How can a small helical protein hold a surface where oily and polar side chains sit side by side? This site on the putative Se/S carrier protein-like domain-containing protein from Clostridium mixes methionine, isoleucine and proline with histidine, tyrosine and charged groups. A binder has to cover nonpolar surface while leaving the polar groups with partners or with access to water.

The target sequence is: MGNKRYYILFPSHTEGMKMEKLLKGSKLEYTIVPTPREISSCCGISIMYSKKDEEEIKLMARQHNVKTLGFHCVDKKIVNPYL

The starting design, a minibinder of 94 residues, is: SPKNGKIDPQYSDKTLRFHEALARGEPAPEYDINSFSEEKAEFYLNLGLVYYFAGYIDADLVIEKFKELARKKGYDELLSTLDELEEFLKIYNQ

Computed backbone of the complex, before any changes:
């Protein structure tokens, strides 16, 4: 099953929004999402991205000094009890 | 590029309508915000920010509504998050 999703996690909303602004100015596909509940202890917004773009996004984050809590893979079948 | 960004399809029209009502200062359909636990309130606040960044709503009144809830219920972690967001949005929108 190809049901994996890839997320960038952030220590704060500020860092998440910095990354979003960079991605908005690029041609890379991304989606801002609420942080999956399986991944706790971080900012409640995350950025979902395409795995094929991961190395380019990592380079962009380093070049612009965006702090992240890493790039994580999560199964798509996460059910959110609040939706 | 259009202003409206992608929305993850797992989110329903009900949650968008809820945030649109809050953003307009109107009674919120579908959900009673005063029934939210702190954890649920944090989730819905963050979902509201998703809609803000996707270009569907403004955030100011949504933040104020969640501040009212957090103060009423004593949700201190939510208040701390809301204070950070309010300061960031002042800078981000300059």
């Amino acid at each position: 099953m190809g049901n994996k999703r890839y997320y960038i996690l952030f220590p704060s909303h500020t860092e998440g929004m910095k990354m979003e602004k960079l991605l908005k100015g690029s041609k890379l596909e991304y989606t801002i999402v609420p942080t999956p509940r399986e991944i706790s202890s971080c900012c409640g917004i995350s950025i979902m991205y395409s795995k094929k773009d991961e190395e380019e996004i990592k380079l962009m984050a380093r070049q612009h000094n965006v702090k992240t809590l890493g790039f994580h893979c999560v199964d798509k079948k996460i059910v959110n009890p609040y939706l | 590029s259009p202003k409206n960004g992608k929305i993850d399809p797992q989110y329903s029209d009900k949650t968008l309508r809820f945030h649109e009502a809050l953003a307009r200062g109107e009674p919120a359909p579908e959900y009673d915000i005063n029934s939210f636990s702190e954890e649920k309130a944090e989730f819905y606040l963050n979902l509201g920010l998703v809609y803000y960044f996707a270009g569907y709503i403004d955030a100011d009144l949504v933040i104020e509504k969640f501040k009212e809830l957090a103060r009423k219920k004593g949700y201190d972690e939510l208040l701390s998050t809301l204070d950070e967001l309010e300061e960031f949005l002042k800078i981000y929108n300059q």

All structures and binding effects described here are predicted by computation, and none is measured in an experiment.

Q: What happens with D to L at position 8, in a binder loop?

A: Predicted binding is about the same, so the starting design remains the running best. Binder D8 forms a salt bridge with target R5, whereas the uncharged leucine only grazes target T31. The bridge seems to add little, as is common where water competes for both charges.

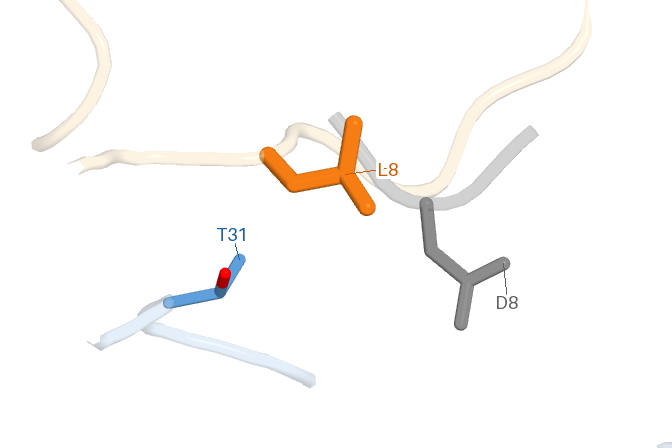
D to L at position 8 is shown near target T31, with the old binder laid onto the new pose, the old side chain gray, the new one orange and the target blue. Here and below, any dashes link polar atoms that lie close in one sampled model; some don't hold up in repeat predictions, and the text doesn't count them.

Q: How does V to A at position 50, in the binder's second helix, fare?

A: The design is predicted to bind about as well, and valine stays. Valine lies against target I32, V33 and P34, a nonpolar stretch of strand, while the smaller alanine reaches only I32. Binder E39 also loses its hydrogen bond to target Y82. The contacts do not explain why these losses are tolerated.

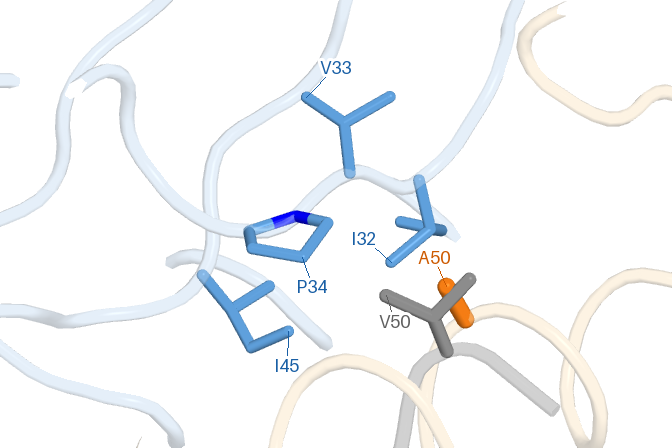
V to A at position 50 is shown with target I32, V33, P34 and I45.

Q: What about Y to F at position 92, in the fourth helix?

A: There is no clear change in predicted binding, and tyrosine is retained. The tyrosine rests on target K21; without the hydroxyl, the ring rests on target M17. One packing contact may simply substitute for the other.

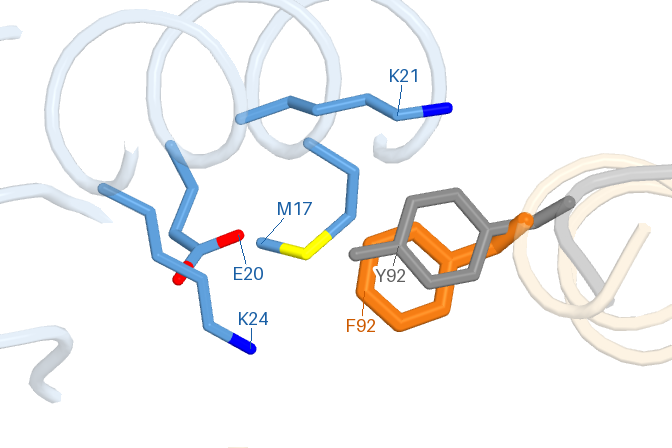
Y to F at position 92 is shown with target M17, E20, K21 and K24.

Q: What does L to I at position 85, in the same helix, do?

A: This design is predicted to bind better and becomes the running best. Both side chains lie against target H13, but neighbouring binder E84 now gains a hydrogen bond to that histidine. Isoleucine branches closer to the backbone than leucine, and that shape may let the histidine settle between a nonpolar support and a polar partner.

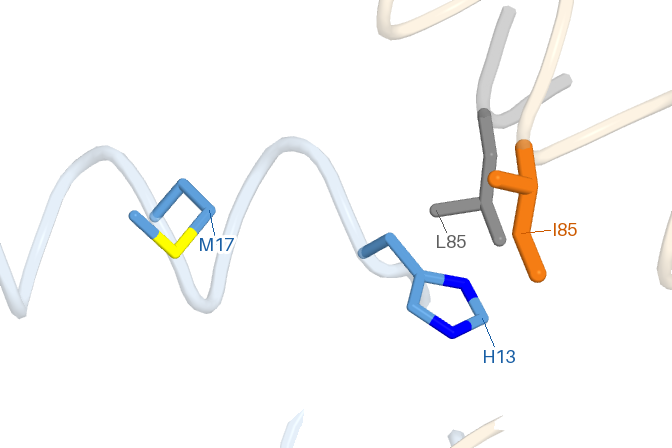
L to I at position 85 is shown with target H13 and M17.

Q: What follows from L to D at position 49, in the second helix?

A: The design is a far poorer predicted binder, and leucine stays. In the running best, binder L49 makes only glancing contact with target H13. The aspartate variant cannot be placed reliably on the target, so its contacts are unknown. A plausible cause is the cost of burying a charge near nonpolar target I45, which the leucine touches in the starting design.

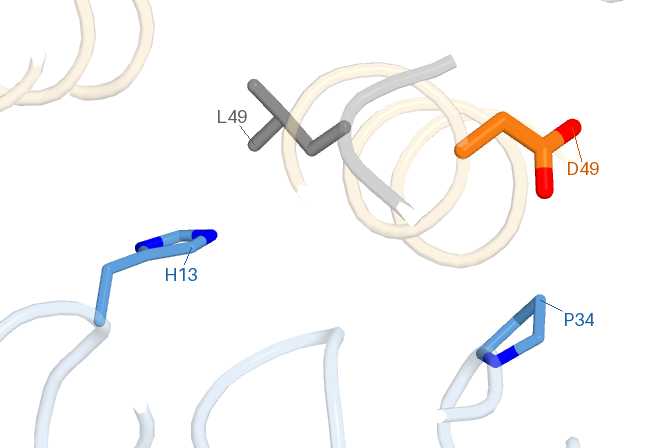
L to D at position 49 is shown with target H13 and P34, the variant being laid onto the earlier design's pose.

Q: How do K to S at position 6 and K to F at position 40 fare together?

A: The pair is predicted to bind worse, and neither is kept. Binder K6, in a loop, forms a salt bridge with target E29, while serine just brushes target T31. At position 40, in the second helix, both side chains lie on target Y82. Elsewhere, binder L47 leaves target P34, binder F88 leaves target H13, and binder E84 shifts its hydrogen bonding from target H13 to T14. Binder F53 gains contact with target E20, apparently without making up the loss. Neither replacement can be blamed alone.

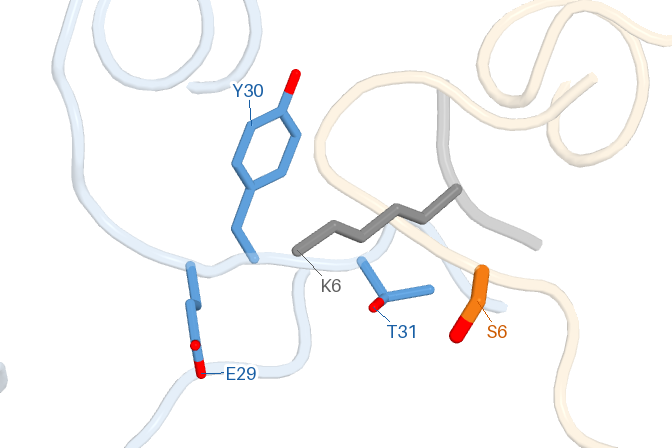
K to S at position 6 is shown with target E29, Y30 and T31.

Q: What is the effect of A to F at position 59, in the third helix?

A: Predicted binding holds level, and alanine remains. Neither residue has a lasting contact with the target, so the ring presumably has nothing to cover. Binder L49 settles against target H13, with no evident benefit.

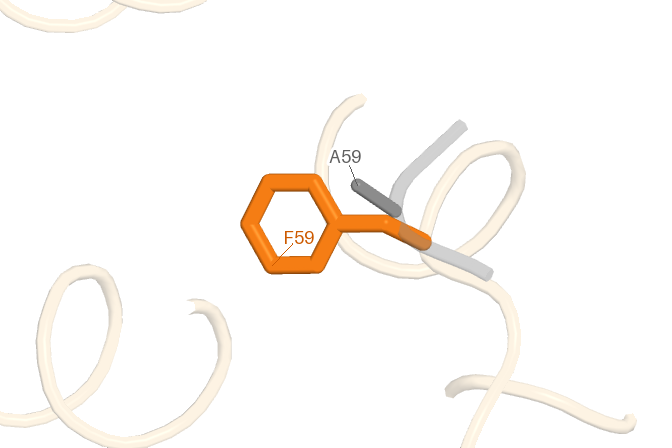
A to F at position 59 is shown, with no target residue close enough to draw.

Q: And Y to F at position 44, in the second helix?

A: The design is an equally good predicted binder, and the running best is unchanged. Binder Y44 lies against target Y82 and hydrogen-bonds to its backbone. Phenylalanine keeps only the packing, which suggests that the hydroxyl is dispensable.

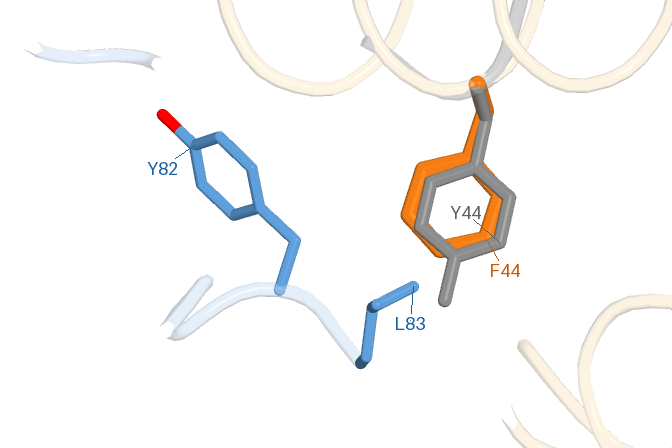
Y to F at position 44 is shown with target Y82 and L83.

Q: What happens with Y to W at position 31, in a loop?

A: It is predicted to bind much as before and is not carried forward. The binder's tyrosine skims target Y82, and tryptophan skims both Y82 and L83. Even the larger ring seems too peripheral to bury much surface.

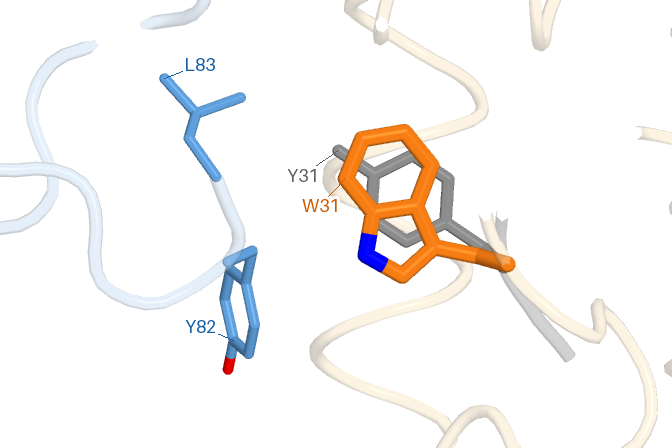
Y to W at position 31 is shown with target Y82 and L83.

Q: How does I to V at position 85 compare?

A: The two are comparable predicted binders, so isoleucine stays. Valine still meets target H13, and binder E84 adds contact with target S12. Valine shares isoleucine's early branching, which fits the idea that shape counts for more than length here.

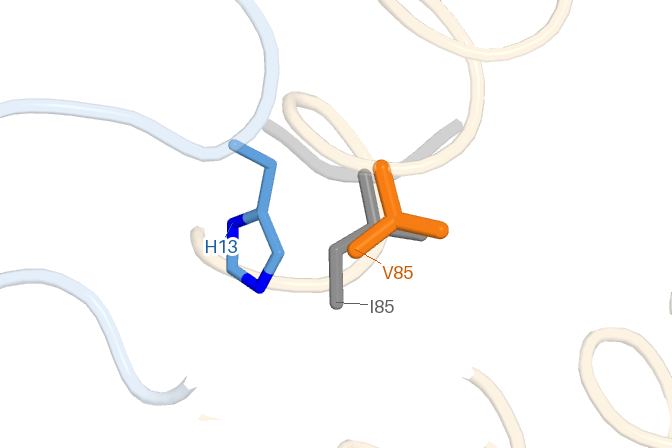
I to V at position 85 is shown with target H13.

Q: What does L to Y at position 49 do?

A: The design is predicted to bind far worse and is set aside. Where leucine lightly touches target H13, tyrosine presses on target H13, M17 and I45, and binder Y92 loses contact with M17. The bulky, polar-tipped ring may crowd this patch. Together with the aspartate result, this suggests that the position needs a nonpolar side chain of moderate size.

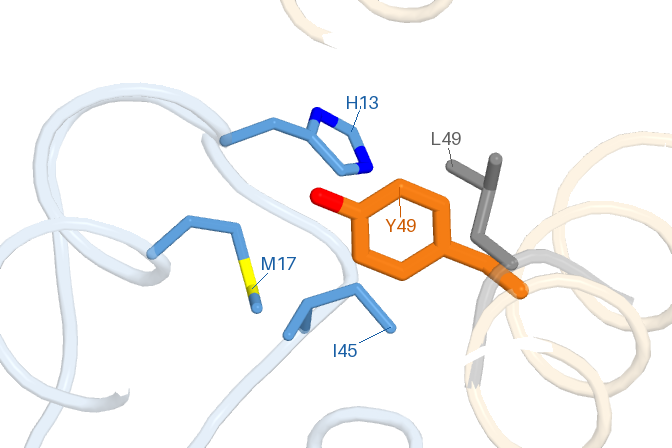
L to Y at position 49 is shown with target H13, M17 and I45.

Q: What about K to Y at position 40?

A: Predicted binding is essentially unchanged, and lysine remains. Both residues rest on target Y82, and tyrosine adds a hydrogen bond to its backbone. That bond may do little more than replace one with water.

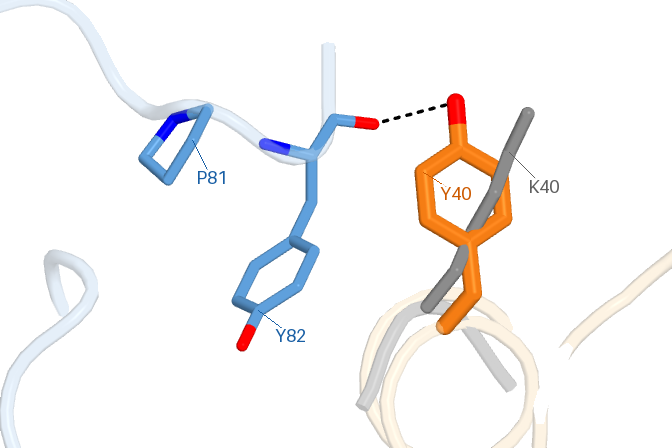
K to Y at position 40 is shown with target P81 and Y82.

Q: What follows from F to A at position 88, in the fourth helix?

A: This is a far better predicted binder and the new running best. Alanine touches target H13, T14 and M17, just as phenylalanine does. Around it, binder L89 gains packing with target M17, while binder F53 meets target E20 and binder Y92 hydrogen-bonds to it. The ring probably acts as a spacer, and a methyl group lets the neighbouring residues come closer.

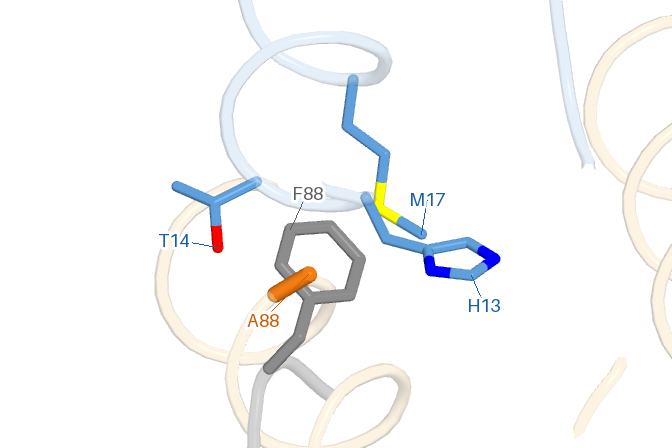
F to A at position 88 is shown with target H13, T14 and M17.

Q: How do E to R at position 39 and Y to S at position 44, both in the second helix, fare together?

A: The design is predicted to bind about equally well, and neither is adopted. Binder E39 pairs with target R37 and touches target Y82; arginine, with the opposite charge, pairs with target E38. Serine at 44 still touches Y82 and hydrogen-bonds to it, though no longer to its backbone. Binder T15 and Y31 gain contact with target Y82, and binder Q10 bonds to the backbone of target V79. Meanwhile binder F43 leaves target N80 and Y82, and binder Y11 leaves target L83. Gains and losses may cancel.

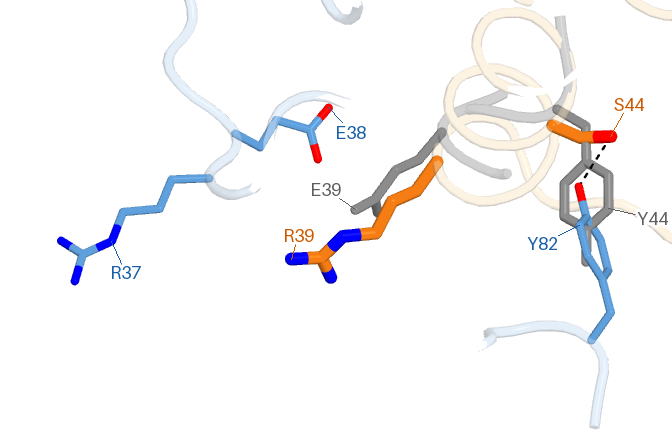
E to R at position 39 and Y to S at position 44 are shown with target R37, E38 and Y82.

Q: What does A to F at position 59 do, now that the binder carries A88?

A: Predicted binding again stays level, and the replacement is dropped. Position 59 has no persistent target contact with either side chain. Binder L49 picks up target M17, without a clear effect.

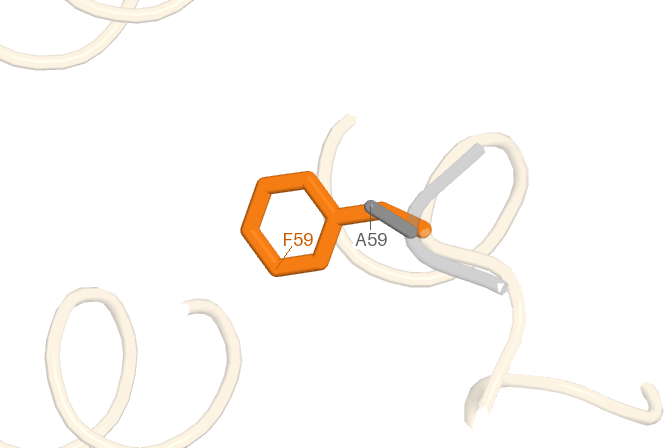
A to F at position 59 is shown, with no target residue near enough to include.

Q: What is the effect of D to K at position 76, in the fourth helix?

A: The design is neither a better nor a poorer predicted binder, so aspartate stays. Neither residue steadily engages the target, which may be why reversing the charge is tolerated. Binder Q10 and F43 gain target V79 and P81 respectively, while binder Y11 and F43 lose target L83.

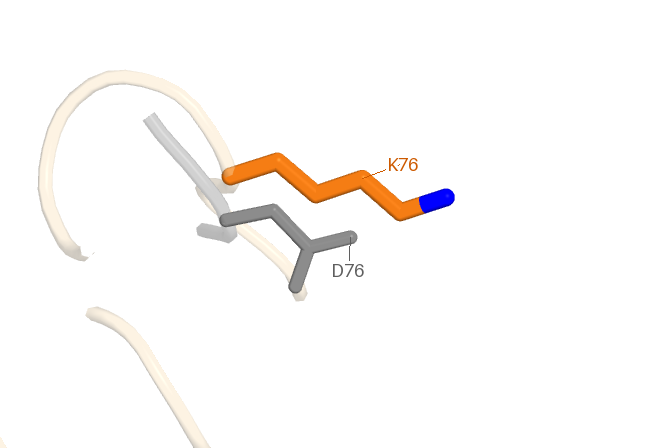
D to K at position 76 is shown, with no target residue close enough to draw.

Q: What happens with Y to F at position 44 plus F to L at position 53, both in the second helix?

A: The design is predicted to bind better, and both replacements enter the running best. Binder F44 keeps its packing with target Y82 and gives up the backbone hydrogen bond. Binder L53 keeps phenylalanine's contacts with target M17 and E20, adds target I32, and hydrogen-bonds through its backbone to target K24. Binder Y92 also bonds to K24, and binder L49 gains target M17. The smaller leucine may fit this patch more closely. The earlier neutral result at 44 points toward position 53, but that replacement is never tested alone.

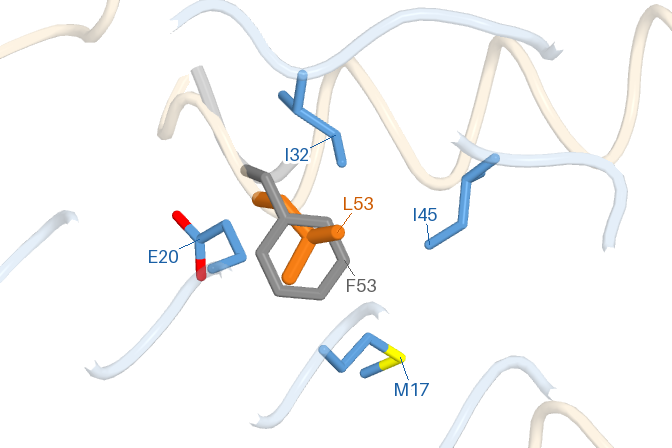
F to L at position 53 is shown with target M17, E20, I32 and I45.

Q: How do F to Y at position 43 and I to R at position 85 fare together?

A: They give a poorer predicted binder and are not kept. Binder F43, in the second helix, sits among target P34, N80, Y82 and L83; tyrosine exchanges L83 for P81. Arginine at 85 still touches target H13, but puts a long, charged chain in place of a compact one. Binder Y11 moves from target L83 to N80, binder Q10 bonds to the backbone of target I78, and binder E39 loses its hold on target Y82. Added polarity at either position could be responsible.

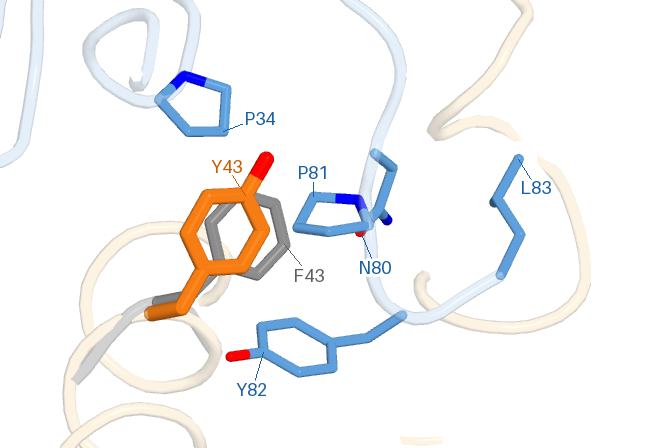
F to Y at position 43 is shown with target P34, N80, P81, Y82 and L83.

Q: What about E to L at position 84, in the fourth helix?

A: The design is predicted to bind about the same, and glutamate stays. Binder E84 touches target S12 and H13 and hydrogen-bonds to both the backbone and side chain of H13, whereas leucine hardly reaches that histidine. The contacts do not explain the tie, though the bonds may only repay the cost of taking glutamate out of water.

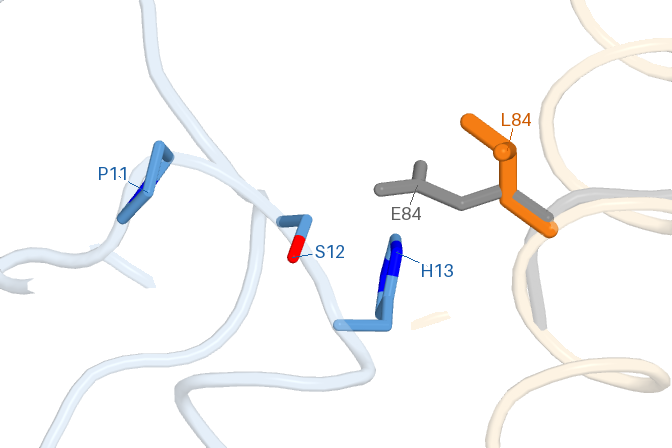
E to L at position 84 is shown with target P11, S12 and H13.

Q: Which design is best overall?

A: It combines Y to F at position 44, F to L at position 53, L to I at position 85 and F to A at position 88. It is predicted to bind far better than the starting design, and its interface is modelled with confidence.

Its sequence is: SPKNGKIDPQYSDKTLRFHEALARGEPAPEYDINSFSEEKAEFFLNLGLVYYLAGYIDADLVIEKFKELARKKGYDELLSTLDEIEEALKIYNQ

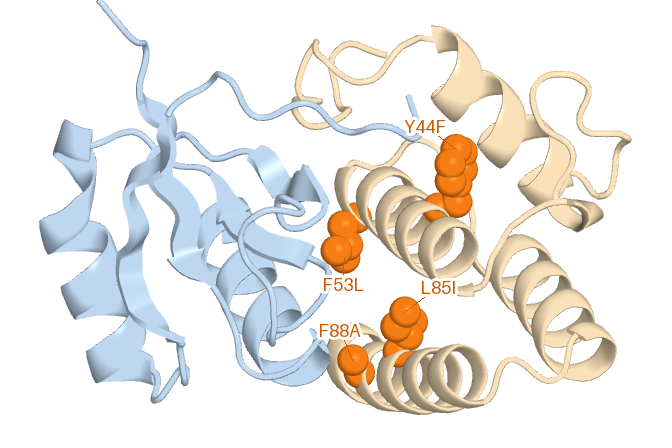
The whole final complex is shown with the target pale blue, the binder pale orange and the side chains that differ from the start as orange spheres.

Q: What does this target want from a binder?

A: The predictions favor close, largely nonpolar packing by two helices. On the binder's second helix, F43 and F44 meet target Y82, L47 and V50 cover the target strand around P34, and L49 and L53 reach target M17. On the fourth, they favor a tiny side chain at 88 and isoleucine or valine at 85, both against target H13. Binder L89 and Y92 add cover for target M17, with Y92 also bonding to target E20 and K24.

The polar contacts of binder positions 8, 39, 44 and 84 appear replaceable, and the changes tried at 31, 59 and 76 bring no predicted gain. The predictions weigh most heavily against aspartate or tyrosine at 49 and a bulky ring at 88. They also disfavor serine at 6 with phenylalanine at 40, and tyrosine at 43 with arginine at 85, though these are known only as pairs. Around target H13 and M17, they favor compact nonpolar side chains that leave their neighbours room to reach the surface.